The target was a DUF5318 domain-containing protein from Corynebacterium.

Target sequence: MPAILPWVSHGLERARLLRDYRADRIDESAVHDADFLLIAAANFHGYPTDKACPICDEPGLRTVYWVHGNELGRHTNTARSLEEIDEFSRAGLTFDLHEVEVCPACKWNFLLRTTMVLPQEPSQREPRE

Starting antibody Fv, numbered sequentially along each chain: VH: QVQLQESGPGLVKPSETLSLTCTVSGFTYSKYSDHWVRQAPGKGLEWLGVIDSKGLLFYNTPFTSRLTISVDTSKNQFSLKLSSVTAADTAVYYCARREKGGIDHWGQGTLVTVSS VL: EIVLTQSPDFQSVTPKEKVTITCRASQSVGNDLHWYQQKPDQSPKLLIKHANELVSGIPSRFSGSGSGTDFTLTINSLEAEDAATYYCQQDYYLPVTFGQGTKLEIK

In silico complex, binder last:
């Protein structure tokens, strides 16, 4: 497991958006906004959930993890598995981690939480010797 | 109309880095993805990778160790760097944009030859 | 990775005839299957998106059908200018993949 700071939750923003949507106060396009790459990443890299989409009620809501940061070099802004994220942490990198929920059926997506991944020191820095 | 134009050296030495830039002009939607596709002489189309309007990236598996795609939004450009090239990297390179399903817009293509 | 297999690889066709090209995906890609035309020394040109949506400016003699794993591009009443290589492409799964191509020539 990667070393991380406490998550910053966007749960209140999500609840407000869904409340406004159900009250007919926001445009349909705002809740069907996932683009091609995010949908394709959800189908390939996404983790299944037991949750239905909050918009279309279809099963199959997925969680996708995206990484961002200068230390990642060419890997910045890519979708990654939790195993790959842990590998980056063990390699001593510091970067932002975004957890996004995606509905491939209706293109709902939402940034659920963000954190910073820290270098994982014990296995790398233990002098054991 | 969206127009894409590849630019960069047509000849690259083995083991060096292939570097191309795509300049995008004309009207476009706010949501899109920008792709690099190549075609070796007499061969089919090979997809290299993508960067979208949110900056998200994906590199095709054979290229994950050698490929860098980047964007300069102030210049309406996106770029390809492919390190450690060999003769197998000789191809016509296309930049392309997907807006509304399928890849709607293609550059004219530029031949890059890898030769000593 | 999704393999797209086109059939036939090559076809020589008489003008005004109907042409059918097939594309079979190794797994379902829903309707995220697109068709391109490429003439010699030109870049690919999108013809059909989402299996059956004709792109604006493409002649109505082109049509597409299918979903899931089996897709068809049809040219009703072939014109001489339709001599080209045709590719199918999926973008439901990463990586994006293309079929191997179907070359059409005029008899």
């Amino acid at each position: 497991m990667p070393a991380i700071l406490p998550w910053v939750s966007h749960g209140l923003e999500r609840a407000r958006l869904l409340r406004d949507y159900r009250a007919d106060r926001i445009d349909e396009s705002a809740v069907h906004d996932a683009d091609f790459l995010l949908i394709a990443a959800a189908n390939f890299h996404g983790y299944p959930t037991d949750k239905a989409c909050p918009i279309c009620d279809e099963p199959g809501l997925r969680t996708v993890y995206w990484v961002h940061g200068n230390e990642l070099g060419r890997h910045t802004n890519t979708a990654r598995s939790l195993e790959e994220i842990d590998e980056f942490s063990r390699a001593g990198l510091t970067f932002d981690l975004h957890e996004v929920e995606v509905c491939p059926a209706c293109k709902w997506n939402f940034l659920l939480r963000t954190t910073m991944v820290l270098p994982q020191e014990p296995s790398q820095r233990e002098p054991r010797e | 109309q969206v127009q894409l134009q590849e630019s960069g050296p047509g000849l690259v030495k083995p083991s060096e880095t292939l570097s191309l830039t795509c300049t995008v002009s004309g009207f476009t939607y706010s949501k899109y993805s920008d792709h690099w596709v190549r075609q070796a002489p007499g061969k089919g189309l090979e997809w290299l990778g993508v960067i979208d309007s949110k900056g998200l990236l994906f590199y095709n598996t054979p290229f994950t160790s050698r490929l860098t795609i980047s964007v300069d939004t102030s210049k309406n450009q996106f770029s390809l760097k492919l390190s450690s090239v060999t003769a197998a990297d000789t191809a016509v390179y296309y930049c392309a944009r997907r807006e509304k399903g399928g890849i709607d817009h293609w550059g004219q293509g530029t031949l890059v030859t890898v030769s000593s | 990775e999704i393999v797209l297999t086109q059939s036939p690889d090559f076809q020589s066709v008489t003008p005004k005839e109907k042409v059918t090209i097939t594309c079979r995906a190794s797994q379902s890609v829903g309707n995220d299957l697109h068709w391109y035309q490429q003439k010699p020394d030109q870049s690919p040109k999108l013809l059909i998106k989402h299996a059956n949506e004709l792109v604006s400016g493409i002649p109505s003699r082109f049509s597409g059908s299918g979903s899931g794993t089996d897709f068809t591009l049809t040219i009703n009443s072939l014109e001489a200018e339709d001599a080209a290589t045709y590719y199918c492409q999926q973008d439901y799964y990463l990586p994006v993949t293309f079929g191997q191509g179907t070359k059409l020539e005029i008899k």

All structures and effects on binding were predicted from computer-built interfaces, and none was measured.

Round 1 combined heavy-chain R98H with light-chain V96I, and predicted engagement of the target waned sharply. In the starting design, heavy-chain R98 in CDR-H3 and light-chain V96 in CDR-L3 both lay against F36, an aromatic residue on a target helix. The variant could not be placed reliably on the target. A shorter ring and a bulkier branched side chain may together have spoiled the fit around F36. The starting design remained the template, the best design so far and the basis for further substitutions.

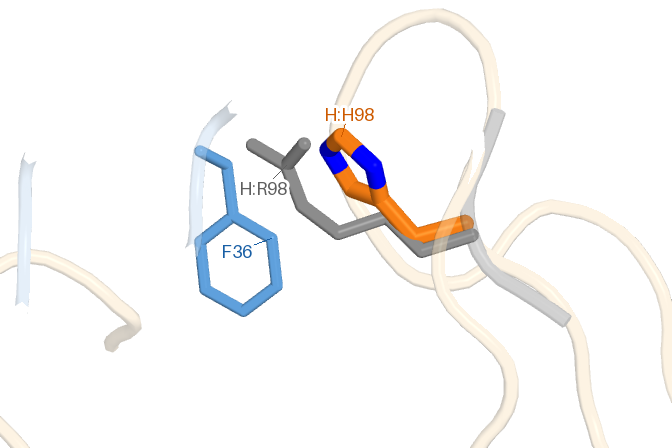
Heavy-chain R98H beside target F36, with the old side chain in gray, the new one in orange and the target in blue. These views use one predicted model apiece and draw its polar contacts as dashes; the description keeps to bonds found in a majority of the models.

In round 2, when heavy-chain K31Y and light-chain D91I/L94W were applied, contact with the target was predicted to weaken greatly. Heavy-chain K31 in CDR-H1 had formed salt bridges with target D33 and D35. Light-chain D91 had touched target F36, and light-chain L94 had nestled against target L37, A40 and A41. No dependable complex emerged. Tyrosine cannot replace lysine's charge, and tryptophan may have crowded the helix, but these effects could not be separated.

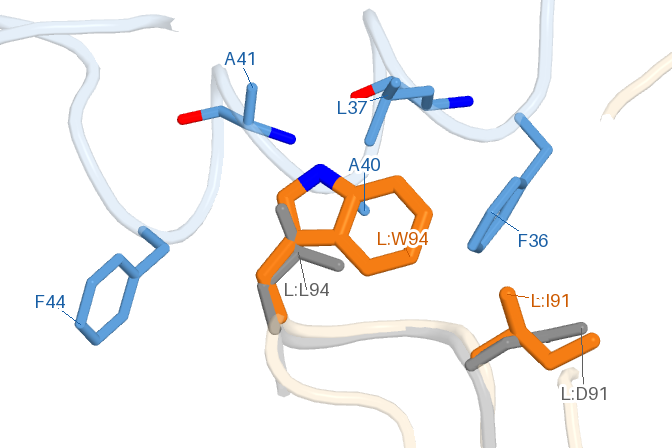
Light-chain D91I/L94W, overlaid on the earlier design's pose, with target F36, L37, A40, A41 and F44.

Round 3 introduced heavy-chain L57K/R98K, and the modelled grip on the target tightened. Position 57 in CDR-H2 stopped packing against target N77 but kept its backbone-to-backbone hydrogen bond there, a bond that needs no particular side chain. Heavy-chain K98 still met target F36, plausibly because lysine, like arginine, offers a long aliphatic stem to the ring. Heavy-chain F58 and light-chain L94 also gained contact with target F44. Neither substitution could be credited alone, and both entered the template.

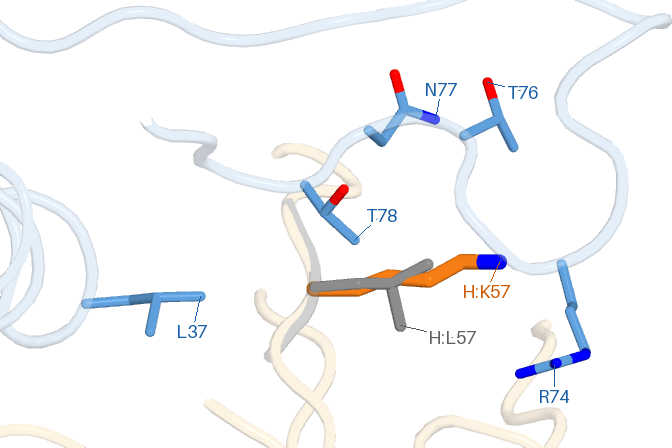
Heavy-chain L57K with target L37, R74, T76, N77 and T78.

Round 4 carried heavy-chain L56M/K98Y, and the antibody was now expected to bind much less readily. Heavy-chain M56 kept leucine's contact with target W66 and also reached N77, while heavy-chain Y98 stayed on target F36. The losses lay elsewhere: heavy-chain K31 no longer leaned on target D35, heavy-chain K54 lost its salt bridge to that aspartate, and heavy-chain S33 left F36. The new side chains may have kept their own contacts by displacing their neighbours.

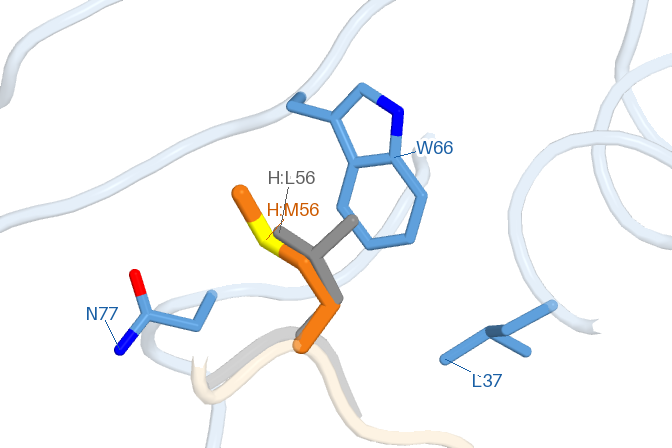
Heavy-chain L56M with target L37, W66 and N77.

For heavy-chain K31N with light-chain V96L, in round 5, predicted binding went down. Heavy-chain N31 still touched target D35, but lacked lysine's salt bridge to it and its hydrogen bond to the target D33 backbone. Light-chain L96 met target F36 as valine had, although heavy-chain S33 lost that ring and light-chain Y92 lost its backbone hydrogen bond to target N43. Removing a positive charge beside an acidic loop probably contributed.

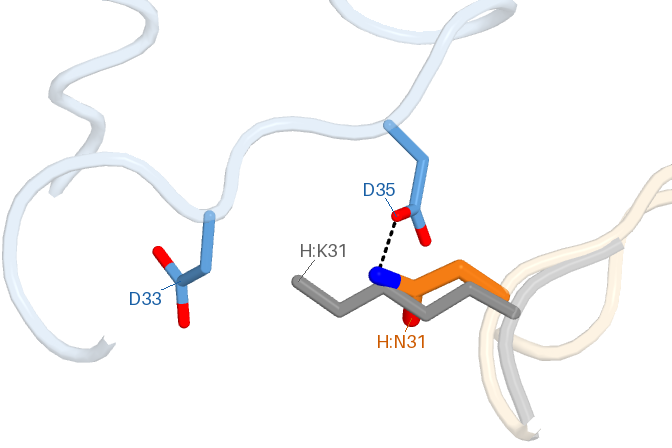
Heavy-chain K31N with target D33 and D35.

Round 6 joined heavy-chain F58H to light-chain Y92H/Y93V, and computed engagement of the target intensified. Heavy-chain H58 stayed against target F44 while giving up target H45. Light-chain H92 no longer packed against target N43 but preserved the backbone hydrogen bond to it. Light-chain V93 touched both N43 and F44, where tyrosine had touched only N43. Smaller side chains may have let this end of the helix settle more comfortably. All three substitutions passed into the template.

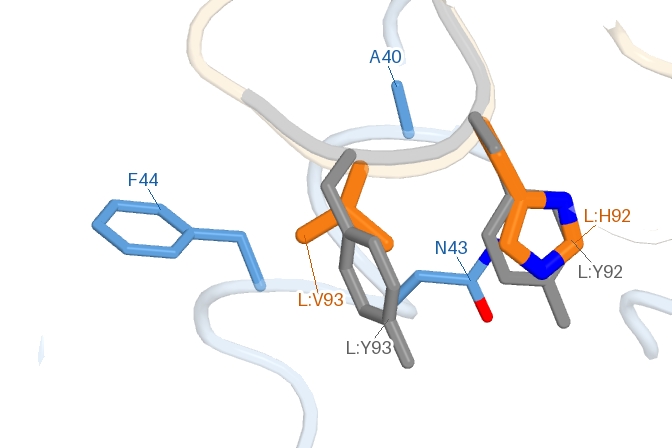
Light-chain Y92H/Y93V with target A40, N43 and F44.

When heavy-chain L56Q/I103M and light-chain G30S were applied in round 7, contact with the target was expected to weaken markedly. Heavy-chain Q56 rested on target W66 as leucine had. Neither heavy-chain position 103 in CDR-H3 nor light-chain position 30 in CDR-L1 made lasting contact with the target, before or after. Heavy-chain K57 lost a hydrogen bond that it made to the target R74 backbone in the template, but otherwise the contacts did little to explain so large a decline.

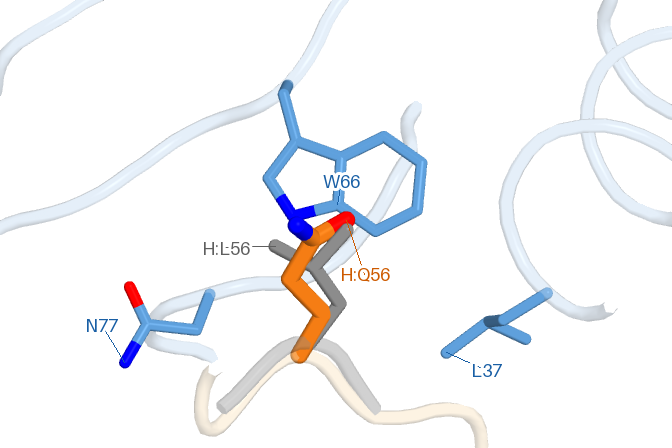
Heavy-chain L56Q with target L37, W66 and N77.

Round 8 tried heavy-chain Y29G/G55E/L56Q, and the predicted grip tightened. Position 29 in CDR-H1 had no persistent target contact in either form, position 55 still only grazed target N77, and position 56 stayed on target W66. These contacts did not explain the gain. Because L56Q had now appeared in both a decline and an improvement, the accompanying substitutions evidently mattered. This variant became the template.

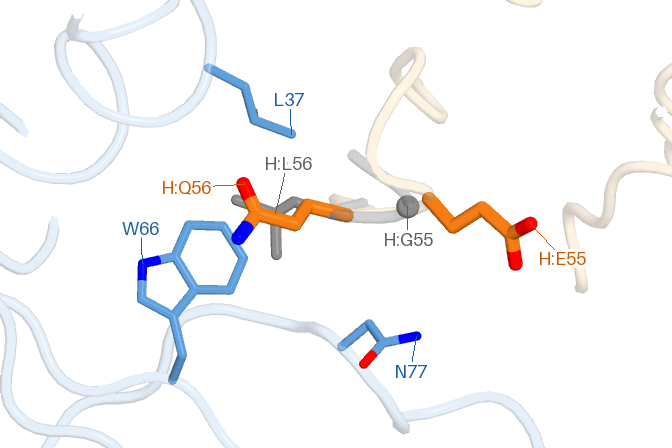
Heavy-chain G55E/L56Q with target L37, W66 and N77.

With heavy-chain D52A/K98I and light-chain L94V, the round 9 antibody was predicted to bind far less readily. Heavy-chain A52 kept contact with target L37 and removed a negative charge near target D35, while heavy-chain I98 still met target F36. The shorter light-chain V94, however, retained target F44 and lost L37, A40 and A41. Heavy-chain K31 and K54 lost their salt bridges to D35, and heavy-chain S33 left F36. New contacts of heavy-chain K31 with target D33 and light-chain V96 with F36 apparently could not compensate.

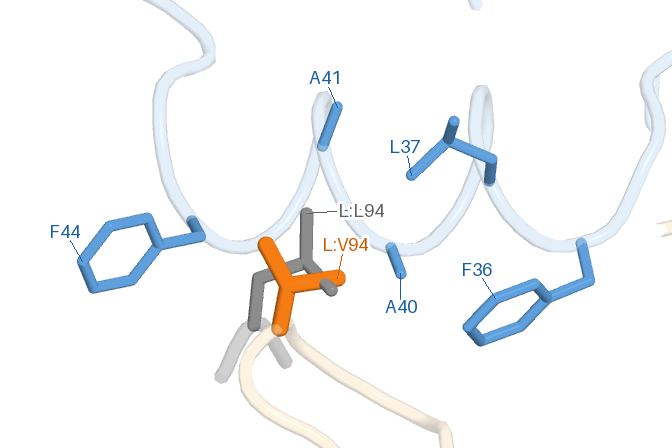
Light-chain L94V with target F36, L37, A40, A41 and F44.

For heavy-chain E55G/Q56L/K57I, in round 10, computed binding went down. The restored G55 still only brushed target N77, and the restored L56 touched target L37 as well as W66. Heavy-chain I57 kept the backbone bond with N77, but traded lysine's contact with target T76 and hydrogen bond to the target R74 backbone for contact with T78. Heavy-chain L67 also lost its backbone bond to R74. A looser hold on this loop may have outweighed new contacts of heavy-chain K54 with target D33 and light-chain V96 with target F36.

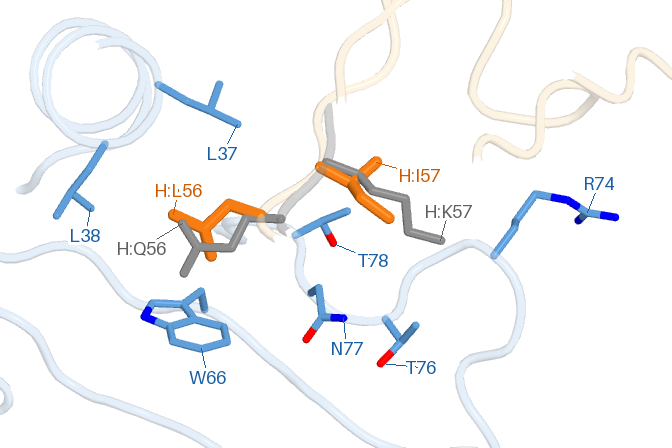
Heavy-chain Q56L/K57I with target L37, L38, W66, R74, T76, N77 and T78.

Round 11 tested heavy-chain H58F/Y59W, and modelled engagement waned steeply. Phenylalanine met target F44 just as histidine had. Heavy-chain Y59 had lain along target R74 and hydrogen-bonded to its backbone, whereas tryptophan, bulkier and without a hydroxyl, scarcely reached it. Heavy-chain T68 also lost R74, and heavy-chain K57 moved its hydrogen bond from R74 to the target T76 backbone while ceasing to pack against T76. This pattern pointed toward Y59W, although it was not tested alone.

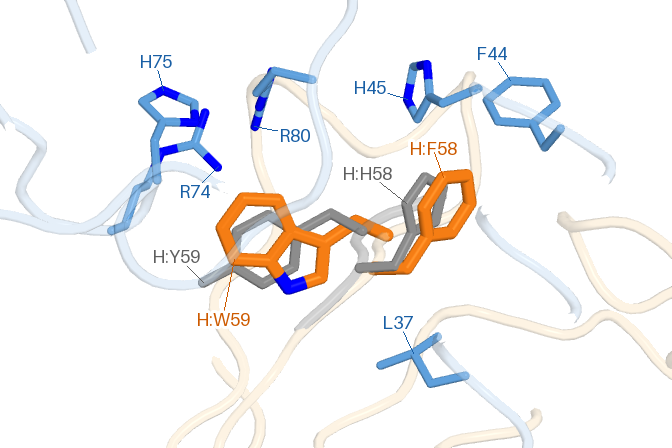
Heavy-chain H58F/Y59W with target L37, F44, H45, R74, H75 and R80.

When round 12 applied heavy-chain Q56M/K57R/K98H, contact with the target was predicted to weaken severely. Methionine added target L37 to the existing W66 contact, and histidine stayed against target F36. Arginine kept the backbone pairing with target N77, but bonded to the backbone of T76 instead of R74 and lost lysine's packing against T76. Keeping the positive charge at heavy-chain position 57 thus did not preserve its interactions.

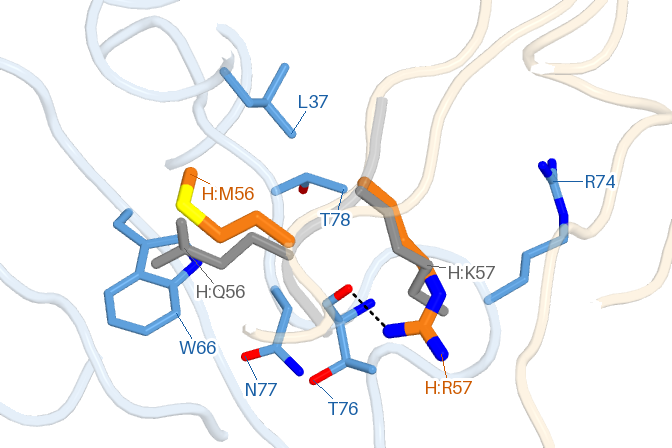
Heavy-chain Q56M/K57R with target L37, W66, R74, T76, N77 and T78.

Round 13 used heavy-chain E55L/Q56M/K57R, and the computed grip loosened. Heavy-chain L55 gained a backbone hydrogen bond to target N77, heavy-chain M56 touched target W66 and N77, and heavy-chain K54 settled against target D35. Arginine again bonded to target T76 in place of R74, suggesting a recurring cost. The decline was milder than in round 12, which could mean that K98H had hurt there, that E55L helped here, or both.

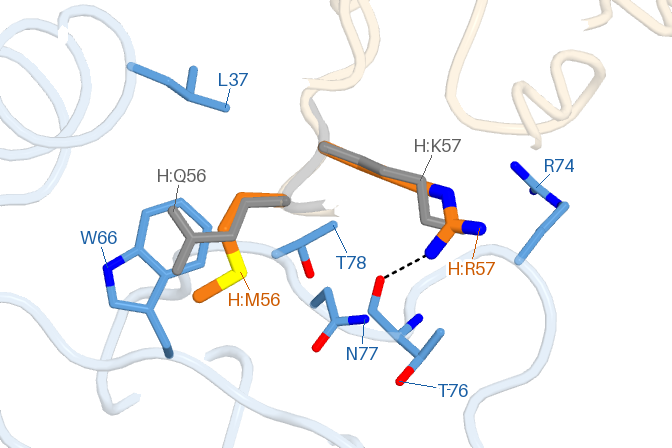
Heavy-chain Q56M/K57R beside target L37, W66, R74, T76, N77 and T78.

Given heavy-chain H58L and light-chain V93L/L94M in round 14, the antibody was expected to bind much less readily. In the template all three positions touched target F44, with light-chain V93 also on target N43 and light-chain L94 on target L37, A40 and A41. The variant had no trustworthy binding arrangement. Since every replacement was hydrophobic, this face of the helix seemed to require a particular shape as well as a nonpolar partner.

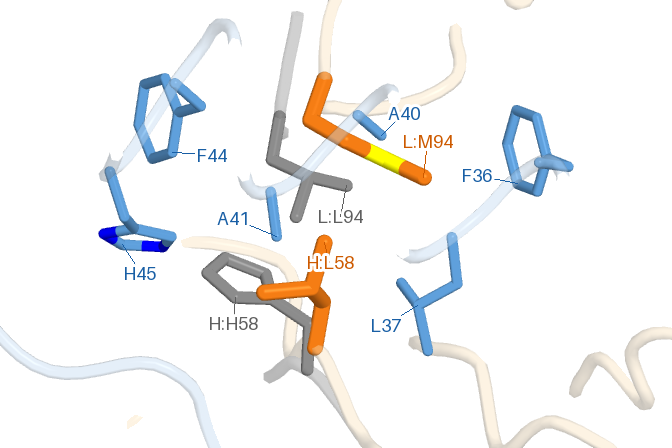
Heavy-chain H58L and light-chain L94M with target F36, L37, A40, A41, F44 and H45.

For heavy-chain S33M/Q56W/H58V, in round 15, predicted binding fell a long way. The original side chains had met target F36, W66 and F44, respectively, and the new complex was too uncertain to read. Methionine and tryptophan both added bulk beside target aromatic rings, while valine shortened the reach toward F44. Either crowding or lost packing could have been responsible.

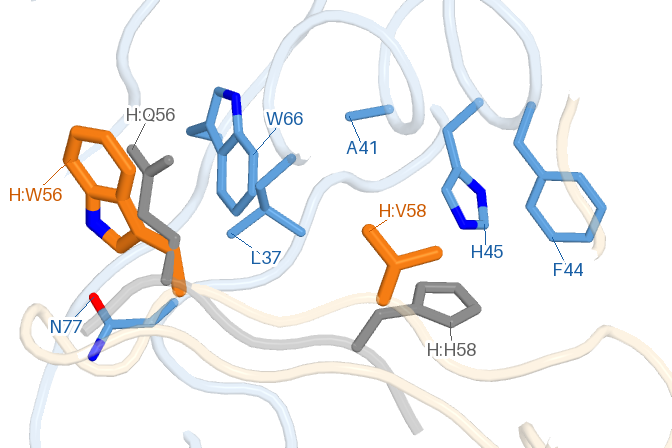
Heavy-chain Q56W/H58V with target L37, A41, F44, H45, W66 and N77.

Round 16 paired heavy-chain D52E with light-chain V93L, and predicted engagement waned greatly. Glutamate stayed on target L37 and added a hydrogen bond to its backbone, but remained close to the like charge of target D35. Leucine kept valine's contacts with target N43 and F44. Meanwhile heavy-chain S33 lost target F36, and heavy-chain K57 lost its hold on target R74 and T76. One extra carbon at each substituted site may have shifted the wider interface.

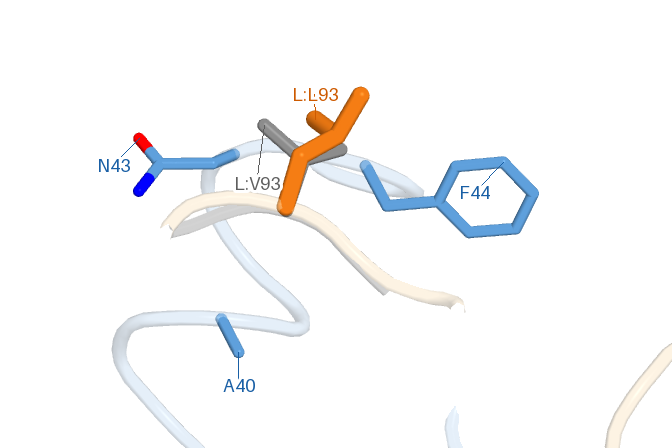
Light-chain V93L with target A40, N43 and F44.

When heavy-chain S33L/V50I and light-chain V93M were applied in round 17, contact was predicted to weaken drastically. Heavy-chain S33 had touched target F36, heavy-chain V50 in CDR-H2 had touched target L37, and light-chain V93 had met target N43 and F44. Each substitution enlarged a side chain facing the helix, so crowding was a reasonable inference, although no reliable complex was available to confirm it.

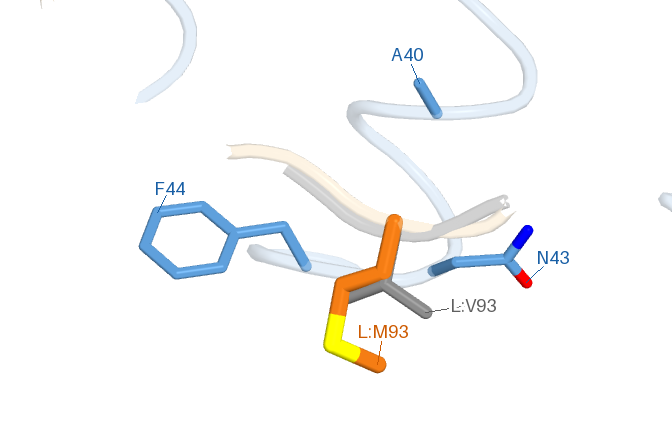
Light-chain V93M with target A40, N43 and F44.

The best design overall was the template from round 8, which had a confidently modelled interface and was predicted to bind far better than the start. It carried heavy-chain Y29G/G55E/L56Q/L57K/F58H/R98K and light-chain Y92H/Y93V.

Final sequence: VH: QVQLQESGPGLVKPSETLSLTCTVSGFTGSKYSDHWVRQAPGKGLEWLGVIDSKEQKHYNTPFTSRLTISVDTSKNQFSLKLSSVTAADTAVYYCARKEKGGIDHWGQGTLVTVSS VL: EIVLTQSPDFQSVTPKEKVTITCRASQSVGNDLHWYQQKPDQSPKLLIKHANELVSGIPSRFSGSGSGTDFTLTINSLEAEDAATYYCQQDHVLPVTFGQGTKLEIK

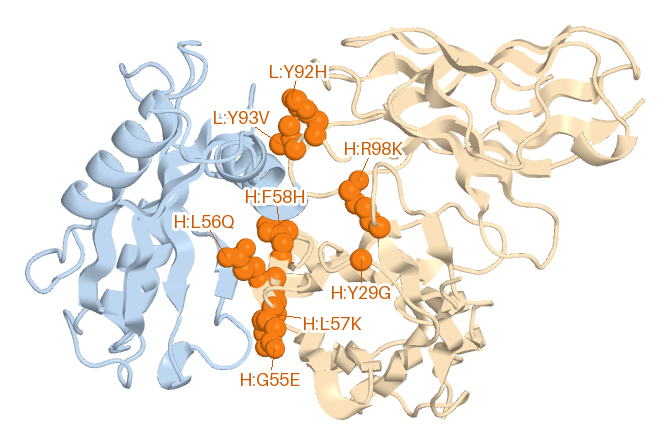
The whole final complex, with the target in pale blue, the antibody in pale orange and side chains that differ from the start as orange spheres.

Along the target helix, the predictions favored a close fit without added bulk. Target F36 was surrounded by heavy-chain S33, H35 and K98 and light-chain D91, with a small residue preferred at 33 and a flexible lysine at 98. Heavy-chain V50 and D52 met target L37, and light-chain L94 spanned target L37, A40, A41 and F44. Near target N43 and F44, the favored combination was histidine at heavy-chain 58 and light-chain 92, with a compact valine at light-chain 93.

On either side of the helix, the predictions favored polar partners. Heavy-chain K31 and K54 supplied positive charge to target D35. Heavy-chain K57 and Y59 hydrogen-bonded to the target R74 backbone, supported by heavy-chain framework residues T64, S65, L67 and T68, while the K57 backbone paired with target N77. Heavy-chain position 56 could meet target W66 with either leucine or glutamine.

The changes to avoid, according to the predictions, were removing the charge at heavy-chain 31, enlarging heavy-chain S33 or light-chain V93, and replacing light-chain L94 or heavy-chain D52, K57, Y59 or K98. Each was tested only alongside other substitutions, so these remained inferences. A new local contact seldom made up for disturbing the established ones at target D35, F36 and R74.